# A nanobody on the strands of a UPF0311 protein

The surface covered by our nanobody was a set of strands and loops, with aromatic and aliphatic side chains among polar and charged ones. It belonged to the Bacteroidota UPF0311 protein SAMN04487902_104264.

Target sequence: MKKLLFTALLTALTLNVSAQSYPPKFTPELEFALQLKVTLGEAFGIDNTQHGRRTVIPITGGTFEGPLLKGTIINGGADYQLNTENRTELEAIYCIKTDDGIYIHVRNRGIIANGKDADGKPSFYFRAAPQFEAPADSKYGWLNNALFVCAPEFSSEFKGIVLNVWKVK

Starting nanobody: EVQLVESGGGLVQAGGSLGLSCSASGLTYTFYSMGWYRQAPGKQREFVARIEPDGEPNYADTVKGRFTISRDNAKNTVYLQMNSLKPEDTAVYYCSSQLLGGEEYWGQGTLVTVSS

In silico complex, binder last:
């Protein structure tokens, strides 16, 4: 009787320990870094490449603003999208210029995925991870040493795309 | 070449329902908003509904609560479900597509007639 009670309690304790999840010690947080308002040119496509359809969307300008930087987007870059059946890989390559005259290179890679959720309703996923290259000795050098995530806003009022960018802490 | 083709127009009695669809060809899936406008005889073309790439809809006040816009990005198709139709909904309905602030594309229109 006493040995069975001790064994049952030990079994319950071991089951609790073995069923215990490993919660992460910390969860990464997001800190708003900047918003880009990007103006776009006429898109064009290259069908049936060895990788799928290439869609090119010229970047013609715009502005950006955040707590630590603001300025303009340089005309001449593009989003070099790769389209497959329900998935687009985006790769926007362009430069921005701060109001105090510093140029920053941007490479923004992301995924656009269309599908259906568990209820059969259309689903839409559009997220990106921009990389920045700023002069390391400028006050923008912190951009070089962080990871960022990006999500769009869609609005009929702005003729272009609005991109929100967060630093991963 | 971008082409927008509407279908589903016709004659319907007041209080009835009708579904429109618009298929786009020549568009690459990207950041296109899609929508519906209408033009009654002798009137200016007016906004009906628009849907963003992420599925966010916007409606004219005159149709809010009666019409539902939806899209299927994989098929490049936008839909307009029209319920509780009124004679004043009689118009040619045009599909539209626009790259975020860029060039607009228009269909040829489909006639909807709502009889009393």

Every structure and outcome here was computed, and nothing was measured. Each round made substitutions in the incumbent, the best binder so far, and was compared with it.

## Round 1: D54T+L100M

In the binder, D54 of CDR2 lay against target F124 and F154. L100 of CDR3 touched target F154, G160 and I161, making a backbone hydrogen bond with G160.

The variant scored below the starting design, which stayed. Both new side chains kept their neighbours, but the backbone bond disappeared, a possible cause.

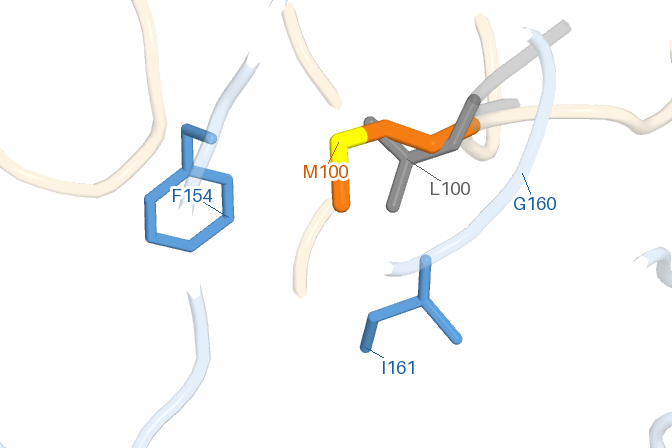
L100M beside target F154, G160 and I161, with the old side chain gray, the new one orange and the target blue. These views use one predicted model apiece and draw its polar contacts as dashes; the description keeps to bonds found in a majority of the models.

## Round 2: T30I+G101N

T30 in CDR1 only brushed target Q81, and G101 in CDR3 grazed target K159 and G160.

This pair scored above the start and became the incumbent. I30 met target I112, while N101 touched target L40 and hydrogen-bonded to the G41 backbone. Binder L100 also reached L40, and framework D72 gained a salt bridge with target K116. Either substitution could have helped by making a marginal contact substantial.

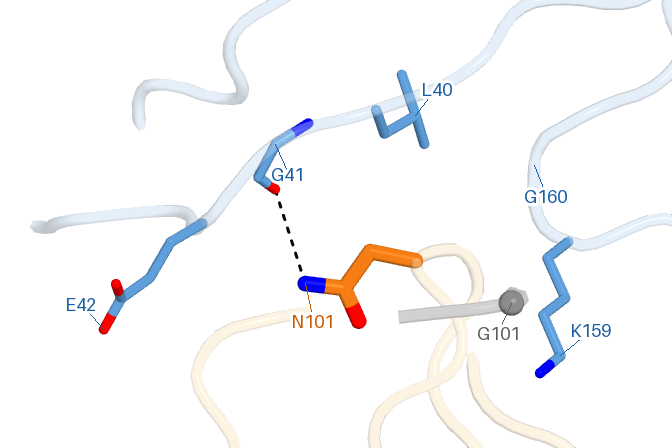
G101N near target L40, G41, K159 and G160.

## Round 3: T28S+Y29F

In CDR1, T28 lightly touched target A43, R53 and T55, while Y29 rested on target A43 and I57.

The result scored far below the incumbent. The binder could not be placed reliably, so no contacts explained the drop.

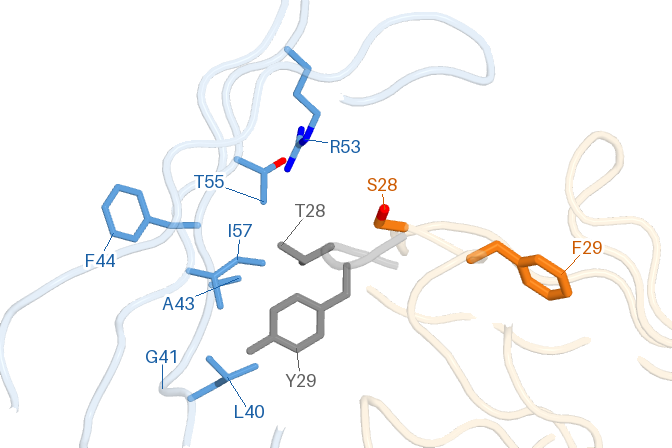
T28S+Y29F overlaid on the earlier pose, near target A43, R53, T55 and I57.

## Round 4: L100F+G102S

Back in CDR3, L100 sat against target L40, G160 and I161, and G102 skimmed target K159.

Together these substitutions scored below the incumbent. F100 kept the backbone bond and added target F154, S102 stayed peripheral, and binder D72 lost contact with target P122. Perhaps the larger ring shifted the binder, or serine restricted the loop.

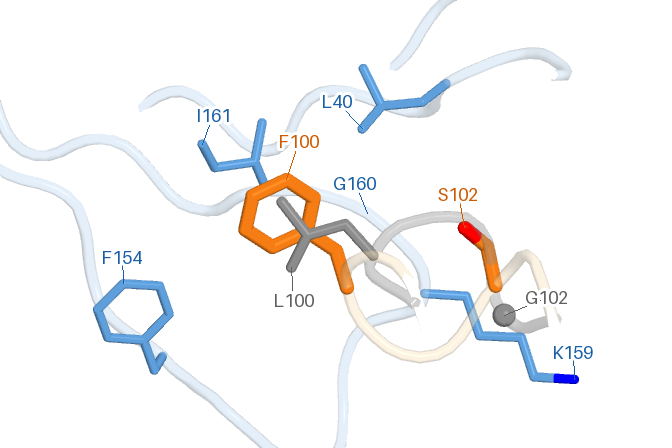
L100F+G102S among target L40, F154, K159, G160 and I161.

## Round 5: T28H+Y29F

Histidine replaced the threonine near target R53, and Y29, on target A43 and I57, again gave up its hydroxyl.

The design scored far below the incumbent. Its placement was uncertain, leaving the cause open.

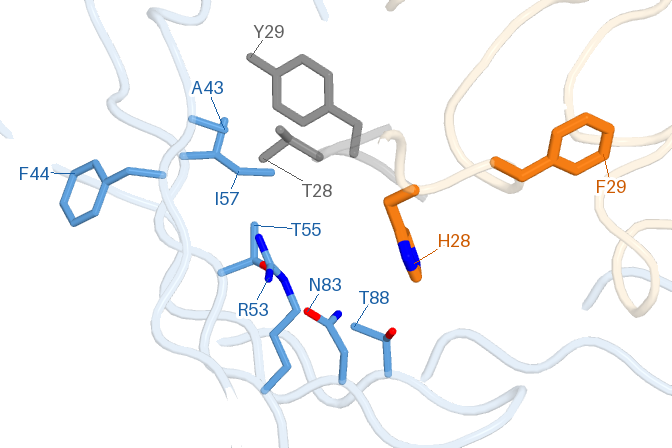
T28H+Y29F superimposed on the earlier pose, beside target A43, R53 and I57.

## Round 6: T28I+Y29F

This time the lightly engaged T28 became hydrophobic isoleucine, with the same Y29 substitution beside target A43 and I57.

It too scored far below, without a dependable binding arrangement. Suspicion fell on the shared Y29F, although all three variants had also lost T28.

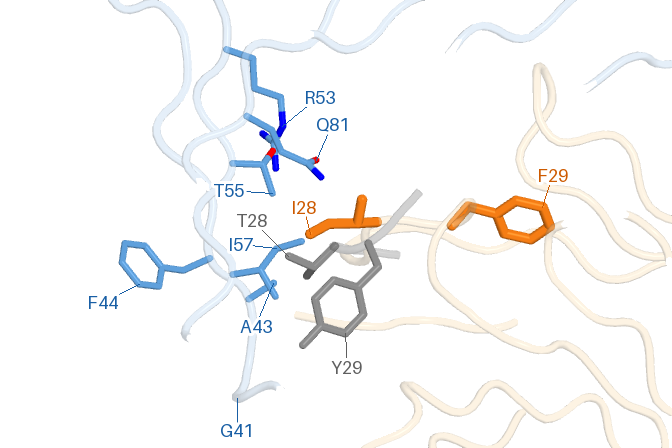
T28I+Y29F near target A43, R53, T55 and I57.

## Round 7: I30L+G102A

Binder I30 leaned on target I112, whereas G102 hardly reached target K159.

The pair scored below the incumbent. L30 touched target I112 and N114, and A102 had no stable partner. Binder N101 gained target K159 and a hydrogen bond to the S155 backbone but left L40, while binder D72 lost target K116 and P122. Those losses may have outweighed the gains.

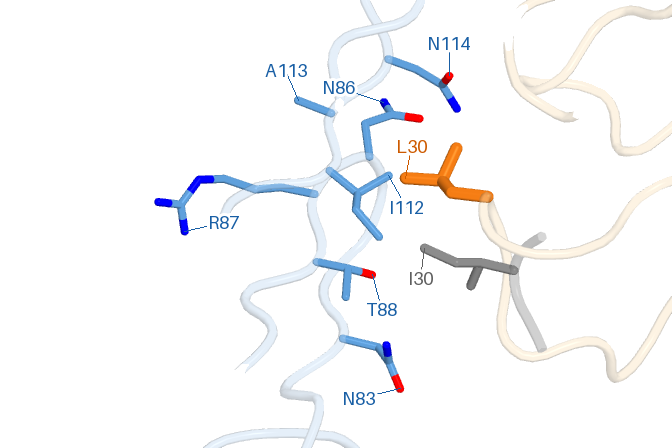
I30L beside target T88, I112 and N114.

## Round 8: Y29F+G102S

Here T28 stayed, and the substitutions fell on Y29, against target A43 and I57, and G102, near target K159.

The variant scored far below the incumbent and had no trustworthy placement. Since the earlier G102S design had retained one, Y29F looked the likelier culprit, though its mechanism was unclear.

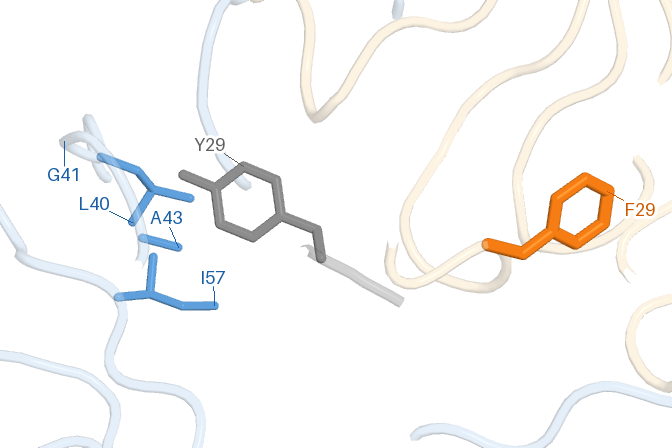
Y29F laid onto the earlier pose, near target L40, G41, A43 and I57.

## Round 9: T28I+Y29M

Flexible methionine replaced the tyrosine lying on target A43 and I57, alongside isoleucine for the threonine near target R53.

This combination scored far below the incumbent. With no credible arrangement of the complex, there were no contacts to interpret.

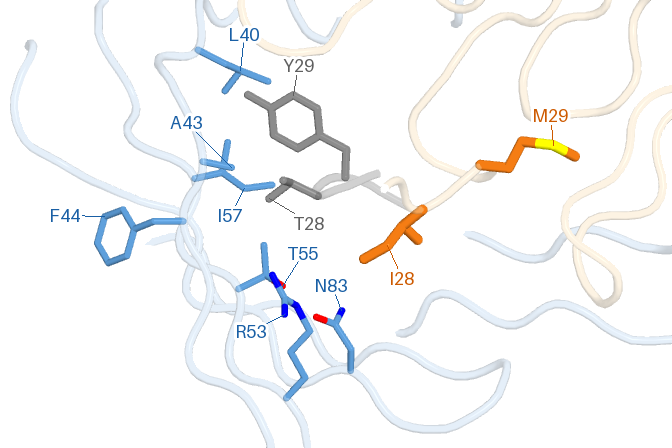
T28I+Y29M overlaid on the earlier pose, beside target A43, R53 and I57.

## Round 10: T28R+D54Y

Binder T28 bordered target R53, and D54 contacted target F124 and F154.

Their replacements scored below the incumbent. Y54 added target P152, but R28 brought a positive charge close to R53, and binder D72 lost its salt bridge. Repulsion plausibly contributed.

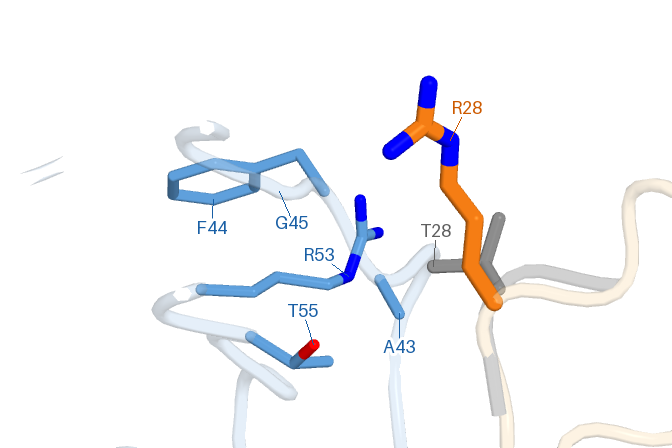
T28R near target A43, R53 and T55.

## Round 11: I30L+P53D

I30 touched target I112, while P53 in CDR2 nestled against target F124 and F154.

The score fell far below the incumbent's, with no reliable pose. I30L had previously accompanied a smaller drop, suggesting that a charge in place of rigid proline suited this aromatic surface poorly.

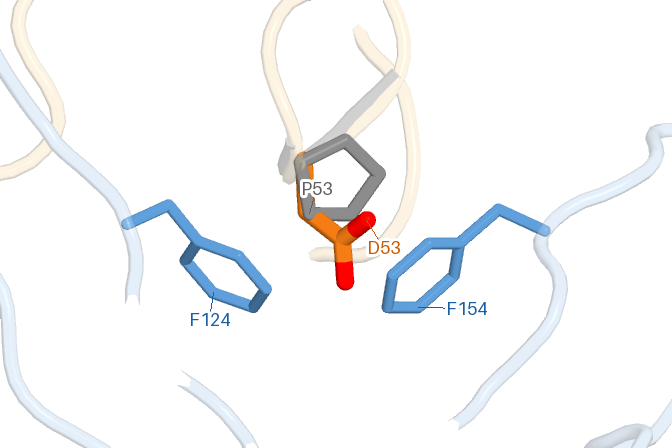
P53D superimposed on the earlier pose, beside target F124 and F154.

## Round 12: P53F+D54L

Both binder residues lay against target F124 and F154, and both became more hydrophobic.

The design scored far below the incumbent. F53 traded those partners for target F126, L54 added target P152 and E153, and binder I30 reached F124. Binder D72 lost its salt bridge, so the extra bulk may have displaced the nanobody.

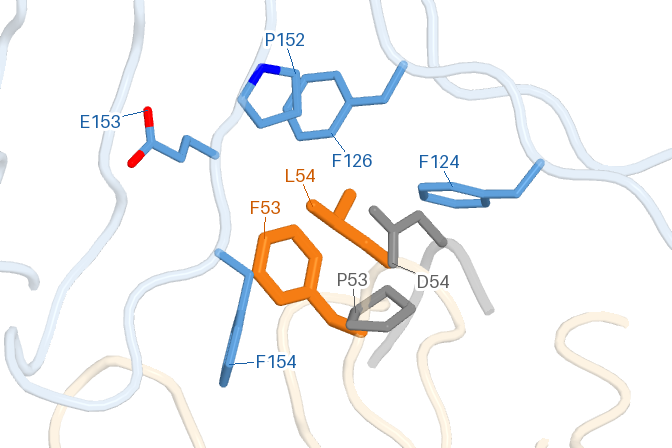
P53F+D54L among target F124, F126, P152, E153 and F154.

## Round 13: T28V+P53S

Valine replaced the threonine grazing target A43, R53 and T55, and serine replaced the proline on target F124 and F154.

Again the variant scored far below, and could not be positioned with confidence. Three chemically different replacements now hinted that proline's shape mattered, though none was tested alone.

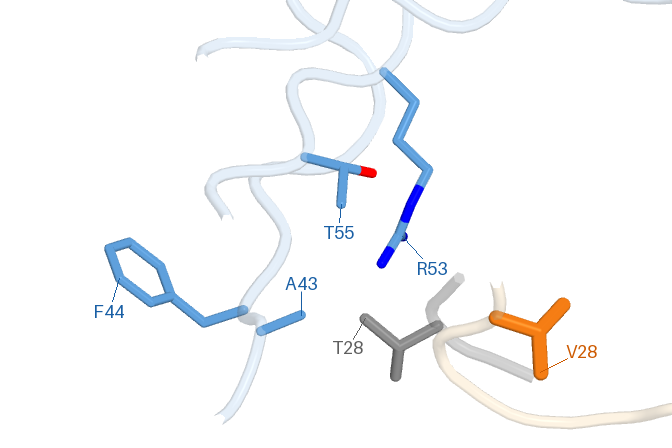
T28V beside target A43, F44, R53 and T55.

## Round 14: Y29A+E52M

Y29 still rested on target A43 and I57, and E52 in CDR2 touched target F154.

This pair scored above the incumbent, and both substitutions were carried forward. A29 merely brushed target T55, M52 contacted target F154 and S155, and binder P53 lost target F124. Methionine probably suited the aromatic neighbour better than charged glutamate. Tyrosine proved dispensable here, but the contacts did not explain why the F29 and M29 designs had fared so differently.

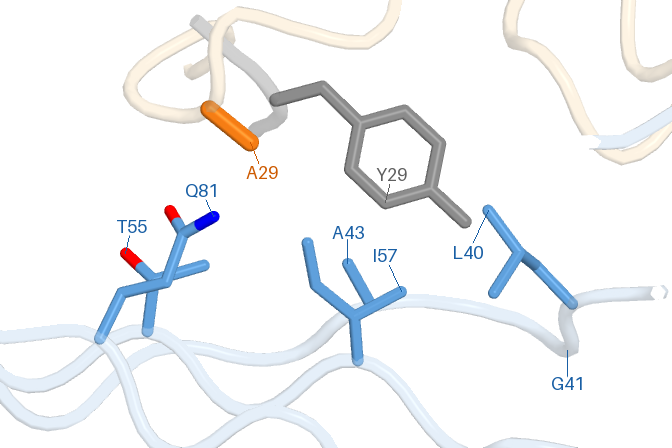
Y29A near target A43, T55 and I57.

## Round 15: I30S+F31I

In CDR1, I30 contacted target I112, and F31 lay against target I57, F126 and I161.

Scoring above the incumbent, this variant replaced it. S30 only grazed target Q81 and T88, but I31 took over I112 and reached target F124 and F154. Binder P53 regained F124, T28 settled on target A43, and L100 lost its packing against target G160 while keeping the hydrogen bond. I31 may have made a hydrophobic residue at 30 unnecessary.

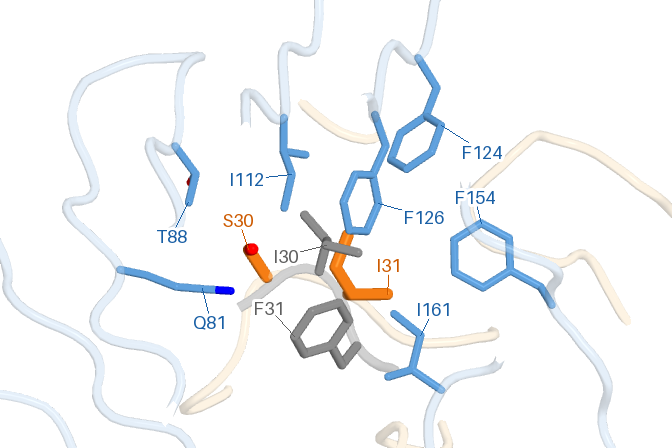
I30S+F31I among target Q81, T88, I112, F124 and F154.

## What the predictions favored

The best design carried Y29A+T30S+F31I+E52M+G101N. It scored far above the start, with a confidently predicted interface.

Final nanobody: EVQLVESGGGLVQAGGSLGLSCSASGLTASIYSMGWYRQAPGKQREFVARIMPDGEPNYADTVKGRFTISRDNAKNTVYLQMNSLKPEDTAVYYCSSQLLNGEEYWGQGTLVTVSS

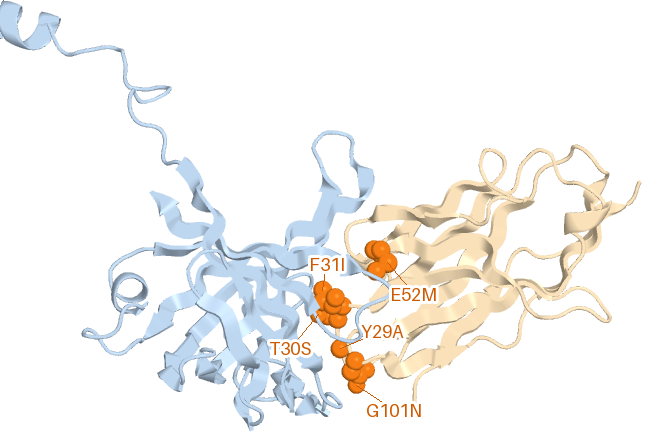
The final complex, with the target pale blue, the binder pale orange and side chains differing from the start as orange spheres.

The predictions favored nonaromatic, hydrophobic side chains around target F124 and F154: binder I31, M52 and P53, with D54 retained alongside. In CDR3, they favored leucine at 100 and asparagine at 101, hydrogen-bonded to the target backbone at G160 and G41 respectively. In the framework, acidic D72 and polar N73 paired with target K116 and N114.

Because substitutions came in pairs, the warnings remained inferences: avoid replacing binder P53, putting phenylalanine or methionine at 29, bringing positive charge near target R53, or adding bulk at the expense of the framework contacts.